Biochemist: The target is a pyridoxamine 5'-phosphate oxidase N-terminal domain-containing protein from Gammaproteobacteria.

Target sequence: MLTDDVLTSIEESVLCWLATVDVHGTPNVSPKEMFVAYGKGNQKTHILIANIASPNSVANIRANPAVCLSFVHVFKQKGFKLHGTARILNKDDASFAQKHQALYALTGDDFPFQRIIEIEVLKVNPILSPRYRLFPNTTEEEQIKSALDTYCVKNK

Starting minibinder: GLTFSITSKADPERAARYQKFARRKLEAYGLKSDRDKVLLVIQAALNLALRIGAPVELDYEVSN

Structure prediction before any mutation:
Amino acid sequence: MLTDDVLTSIEESVLCWLATVDVHGTPNVSPKEMFVAYGKGNQKTHILIANIASPNSVANIRANPAVCLSFVHVFKQKGFKLHGTARILNKDDASFAQKHQALYALTGDDFPFQRIIEIEVLKVNPILSPRYRLFPNTTEEEQIKSALDTYCVKNK
Amino acid sequence: GLTFSITSKADPERAARYQKFARRKLEAYGLKSDRDKVLLVIQAALNLALRIGAPVELDYEVSN
Repeated sequence: MLTDDVLTSIEESVLCWLATVDVHGTPNVSPKEMFVAYGKGNQKTHILIANIASPNSVANIRANPAVCLSFVHVFKQKGFKLHGTARILNKDDASFAQKHQALYALTGDDFPFQRIIEIEVLKVNPILSPRYRLFPNTTEEEQIKSALDTYCVKNK
Repeated sequence: GLTFSITSKADPERAARYQKFARRKLEAYGLKSDRDKVLLVIQAALNLALRIGAPVELDYEVSN
């Protein structure tokens, strides 16, 4: 079950990065914008991703369902990686309409999709900048300020 | 509230799509503060700039 910290991180992230592997074990990593946590009632156990035009991710998942999904809040310098198994849903699946509606709240009419990548989450690990681990009293405010300074200097 | 625009000379259509992405996320999720909302739209502009390899302009205003 996904904790509140993970759910907040999903809501605050613009992108996640989906890792898949082909039949030979060759990895692929693709960015995904339209992803939501999903589960029965208040218990979130899955991630749904609206898949518009990612044939490599779909082909890999059909051959090997093992996936890793990661997302990071760049300014808080916190995120998570989620390990799990994925499957591809389309209109022939009985649950498609319900899961499509969950994603539609995010996508609207502007981002139509015909396939859903559904990930059952089996393991959750935090991604943290070393400062959180080295100095347990580090605050998000400190890390946001530091990241804003860093990216302004580096990206000019 | 928060008003914003994301624009790009290099890829104006993708910038418009990213503006829609960010607006949809703000509407779908109840972010607690204006600061969290601003950080989301800054992240959207940064991600777009990285994906297109060109400058992106973000204008925003927080109002009462």

Structural biologist: All structures and binding outcomes here are computer predictions, not measurements.

Biochemist: Does K20L/L46I give stronger binding than the starting design?

Structural biologist: No, predicted binding is about the same. In the binder's first helix, Leu20 gives up lysine's salt bridge to target Asp110 but still touches that residue and Phe111. In the second helix, Ile46 meets target Phe75 as leucine does. The starting sequence remains the working design.

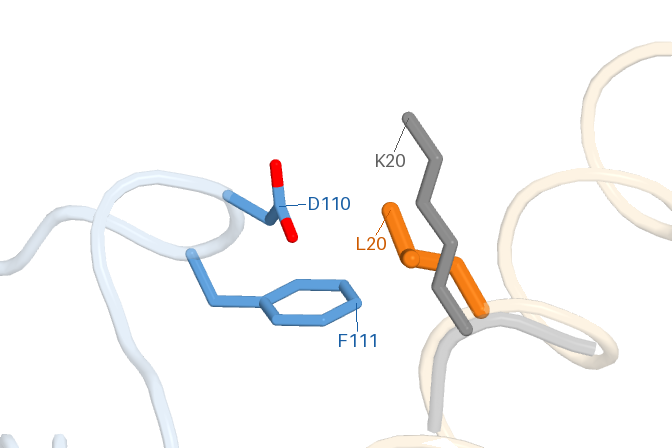
K20L is shown with the old side chain gray, the new one orange, and target Asp110 and Phe111 blue. Only one of the repeated predictions is pictured each time, with dashes for its possible hydrogen bonds; the text goes by what most predictions agree on, which may be fewer bonds.

Biochemist: What does R35W/D36H do to binding?

Structural biologist: Predicted binding is essentially unchanged, so neither mutation stays. Binder position 35 trades a salt bridge to target Glu141 and contact with Ile144 for contact with Leu148. His36 removes a negative charge near target Glu12 but only grazes the surface. Gains and losses may cancel.

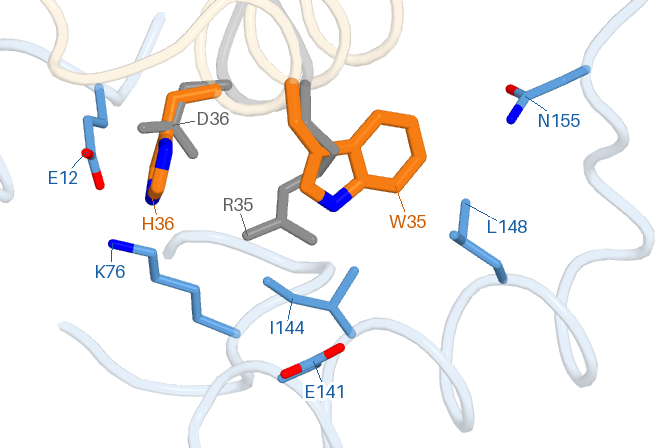
R35W/D36H is shown with target Glu12, Glu141, Ile144 and Leu148.

Biochemist: Does the binder bind better with R24F/Q43L?

Structural biologist: No, it is predicted to bind worse. Binder Arg24 hydrogen-bonds to the target backbone at Ala105 and Leu106, and Gln43 does so at Glu12 and Val74. Their replacements still touch the target, but hydrocarbon side chains cannot make these bonds, which probably explains the decline.

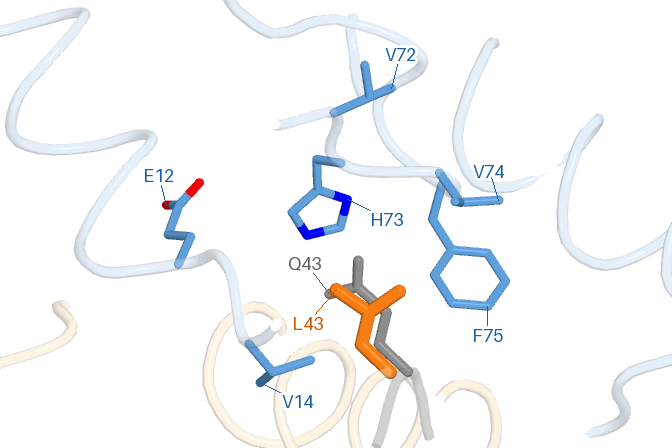
Q43L is shown among target Glu12, Val14, His73, Val74 and Phe75.

Biochemist: Can I order R24M/K25L/R35H without worrying about losing binding?

Structural biologist: No, predicted binding drops sharply. The mutations remove three positive binder side chains: Arg24 with its backbone bonds, Lys25, which bonds to the target backbone at Ile10 and Ser13, and Arg35, which pairs with target Glu141. The complex cannot be modelled reliably, so the new contacts are unknown.

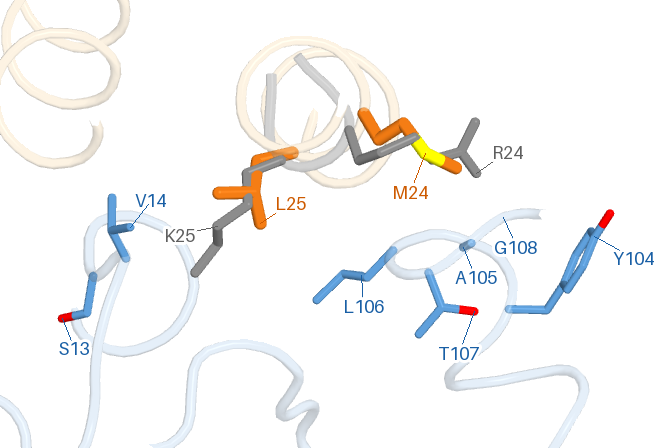
R24M and K25L are shown with target Ser13, Ala105 and Leu106.

Biochemist: Does L39S/R51Y strengthen binding over the working design?

Structural biologist: No, modelled binding weakens. Binder Leu39 nestles against target His73, Phe75 and Ile144, whereas the small serine only hydrogen-bonds to His73. Tyr51 loses arginine's salt bridge to target Glu33 and merely brushes Pro31. Either loss could matter.

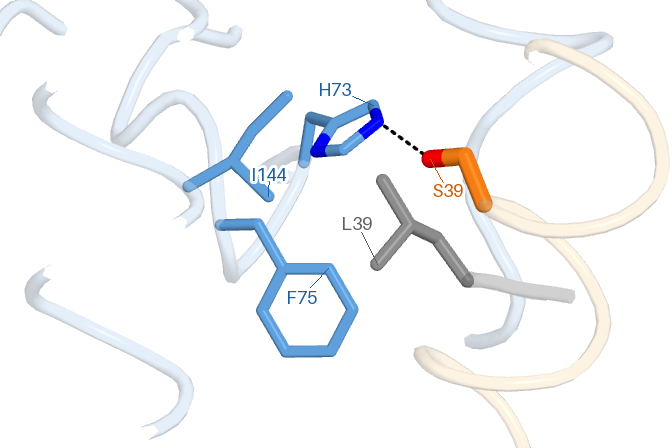
L39S is shown with target His73, Phe75 and Ile144.

Biochemist: What consequence does K25V/Q43H have?

Structural biologist: Binding is predicted to weaken. Both original binder residues hydrogen-bond to the target backbone, which valine's side chain cannot do and histidine may lack the geometry for. That is only an inference, since no dependable arrangement of this complex emerges.

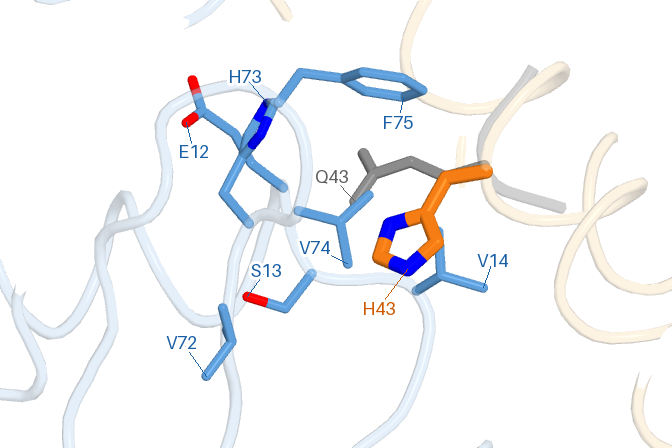
Q43H is shown with target Glu12, His73, Val74 and Phe75.

Biochemist: Is binding better with K20R/A44Y?

Structural biologist: Yes, the prediction is better. Binder Arg20 preserves the salt bridge to target Asp110, and Tyr44 offers target Val14 a much larger surface than alanine does. Fuller packing may help, though the two mutations cannot be separated, and binder Gln43 loses its bond to target Val74. This becomes the working design.

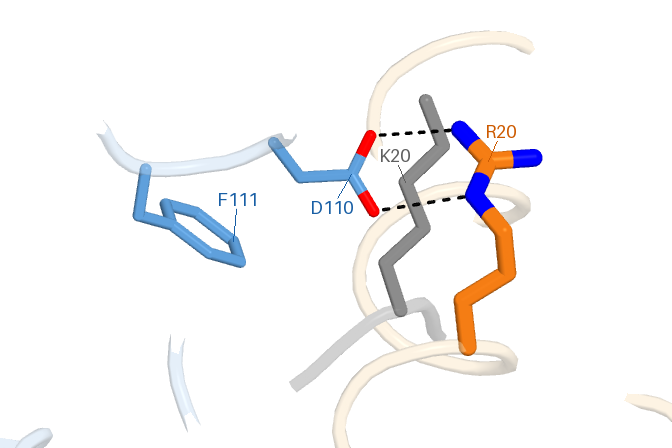
K20R is shown with target Asp110 and Phe111.

Biochemist: Can I add Y18L/R51H without losing binding?

Structural biologist: No, binding is expected to drop. Target Glu33 receives a hydrogen bond from binder Tyr18 and a salt bridge from binder Arg51. Leu18 makes no lasting contact and His51 hardly reaches the glutamate, so the design seems to surrender those interactions for little in return.

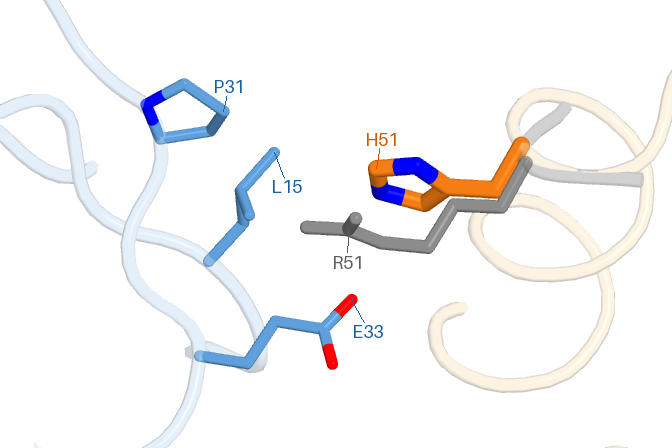
R51H is shown with target Leu15, Pro31 and Glu33.

Biochemist: Does Y18G/L39F bring stronger binding than the working design?

Structural biologist: No, predicted binding is far weaker. Binder Gly18 loses the bond to target Glu33, and glycine may also destabilize the helix. Phe39 keeps leucine's target neighbors, His73, Phe75 and Ile144, but nearby binder Arg35 loses contact with target Glu140 and Ile144, perhaps through crowding.

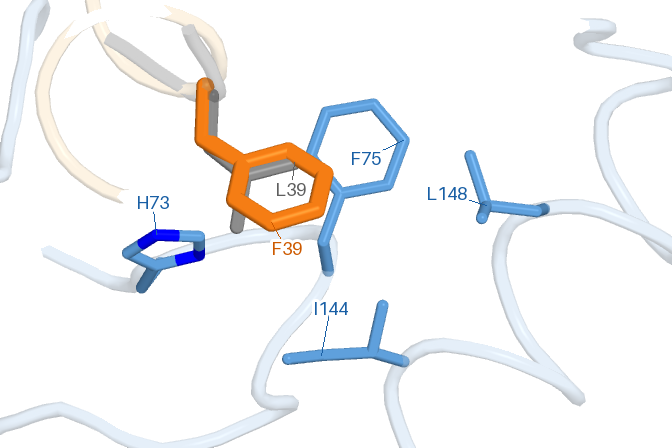
L39F is shown with target His73, Phe75, Ile144 and Leu148.

Biochemist: How does R24Y/L39Y/Y44M affect binding?

Structural biologist: Computed binding becomes much weaker. In the working design, Arg24 bonds to the target backbone at Leu106 and Thr107 and forms a salt bridge with Asp110. Tyr24 hydrogen-bonds to that aspartate but loses the backbone bonds. Tyr39 retains only target Ile144, suggesting a poor fit, while Met44 still meets target Val14.

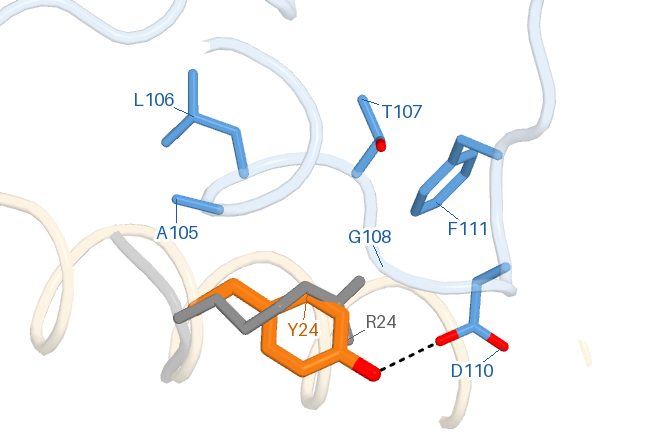
R24Y is shown with target Leu106, Thr107, Gly108 and Asp110.

Biochemist: Does the binder do better with N47T/Y60T?

Structural biologist: Yes, it is predicted to bind better. Binder position 47 exchanges a hydrogen bond to target Glu33 for packing against Val14 and Leu15, which plausibly suit threonine's methyl group. In the binder's second strand, Tyr60 has no stable target contact and Thr60 just skims target Asn155 and Lys156, though it could still contribute. Both mutations join the working design.

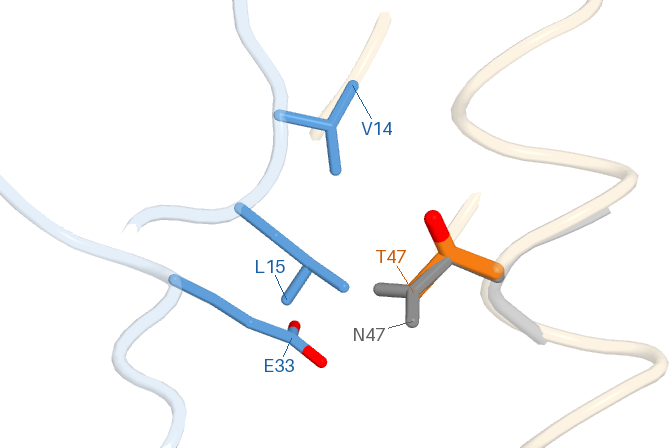
N47T is shown with target Val14, Leu15 and Glu33.

Biochemist: Is Y18W/Y29M safe to order?

Structural biologist: No, expected binding falls steeply. Binder Trp18 lies against target Val14 and Glu33 but lacks tyrosine's hydrogen bond. In the binder's loop, Met29 touches target Glu11 as Tyr29 does. These modest changes don't explain so large a drop.

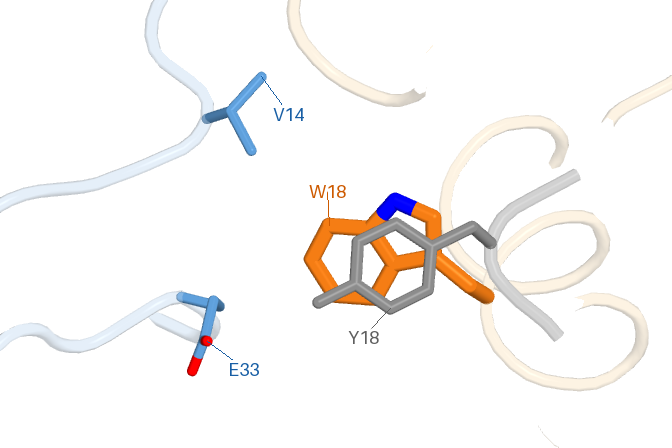
Y18W is shown with target Val14 and Glu33.

Biochemist: Does F21L/D36W make binding stronger?

Structural biologist: No, it is predicted to be much weaker. Binder Leu21 keeps phenylalanine's contacts with target Met34 and Phe111, and swaps Asp110 for Leu106. Trp36 hydrogen-bonds to target Glu12 but forfeits aspartate's salt bridge to Lys76. Binder residues 42, 46 and 47 also lose hydrophobic contacts, so the second helix may sit less snugly.

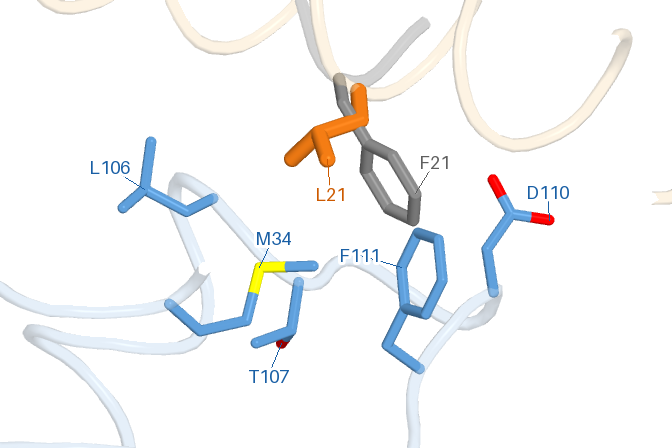
F21L is shown with target Met34, Leu106, Asp110 and Phe111.

Biochemist: What happens to binding with F21M/I42M/R51M?

Structural biologist: Predicted binding strengthens. Binder Met21 holds on to target Met34 and Phe111 and touches Glu33. Met42 adds target Leu148 to isoleucine's contacts with Phe75 and Val153. Met51 rests on target Trp17, giving up the salt bridge to Glu33, which now pairs with binder Arg17. Flexible hydrophobic side chains may follow this surface better, although no single mutation can take the credit. All three enter the working design.

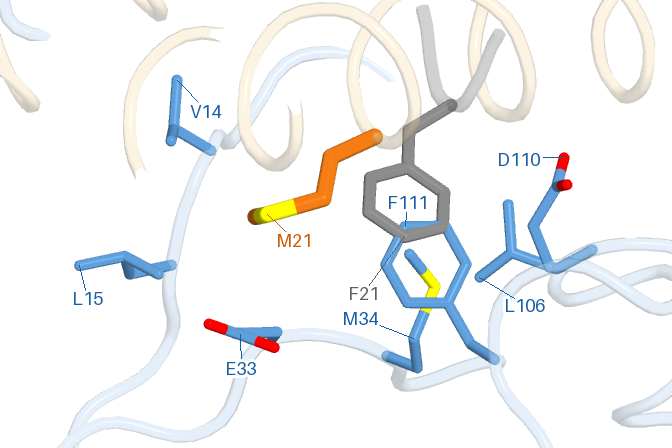
F21M is shown with target Glu33, Met34 and Phe111.

Biochemist: Does it bind the target better with Q43I/T47W?

Structural biologist: No, the prediction is worse. Binder Trp47 reaches more widely than threonine, covering target Leu15, Trp17 and Pro31 and hydrogen-bonding to Glu33. Ile43, however, loses glutamine's bonds to target His73 and the backbone of Glu12 and Val74, which may outweigh the added packing.

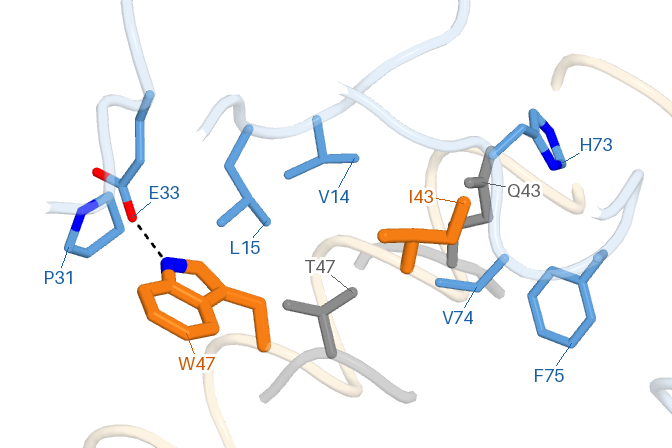
Q43I/T47W is shown with target Leu15, Pro31, Glu33, His73 and Val74.

Biochemist: Can I order M21R/R35N/E57D and expect binding to hold?

Structural biologist: No, a large loss is predicted. Binder Arg21 stays against target Met34 and Phe111 and gains a salt bridge to Glu33, but binder Arg17 loses its own. The shorter Asn35 and Asp57 no longer engage the target, removing salt bridges to its Glu141 and Lys156. The new pairing probably adds little to offset those losses.

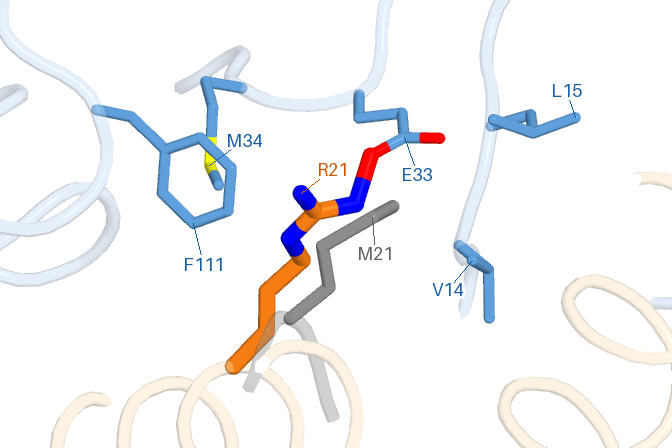
M21R is shown with target Glu33, Met34 and Phe111.

Biochemist: Which design comes out best overall?

Structural biologist: The working design carrying K20R/F21M/I42M/A44Y/N47T/R51M/Y60T. It is predicted to bind far better than the start, and its interface is modelled with confidence.

Its sequence: GLTFSITSKADPERAARYQRMARRKLEAYGLKSDRDKVLLVMQYALTLALMIGAPVELDTEVSN

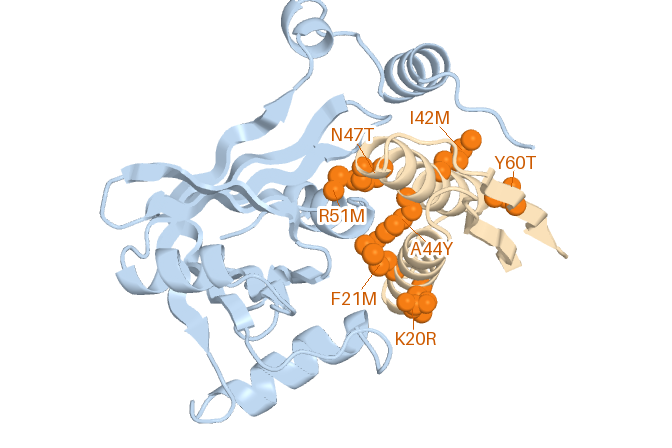
The final complex shows the target in pale blue and the binder in pale orange, with side chains that differ from the start as orange spheres.

Biochemist: So what does this target want from a binder?

Structural biologist: The predictions favor two helices that combine hydrophobic packing with polar side chains reaching the target's backbone. Binder Arg24, Lys25 and Gln43 supply those backbone bonds, and every design replacing one fares worse. Since the mutations always come in groups, each preference is an inference.

For packing, the favored binder has methionine at 21 against target Met34 and Phe111, at 42 against Phe75, Leu148 and Val153, and at 51 against Trp17. Binder Tyr44 and Thr47 cover the target's Val14 and Leu15 patch, and Leu39 meets target Ile144. Charged binder residues Arg17, Arg35 and Glu57 pair with target Glu33, Glu141 and Lys156, respectively, although the Arg35 bridge is lost in one design without a net cost. Binder positions 20 and 46 also appear to tolerate some change.

The predictions favor keeping binder Tyr18 too, for unclear reasons, since the best design lacks its hydrogen bond to target Glu33. They argue against serine or aromatic rings at binder position 39, and against trading backbone hydrogen bonds for hydrophobic contact alone.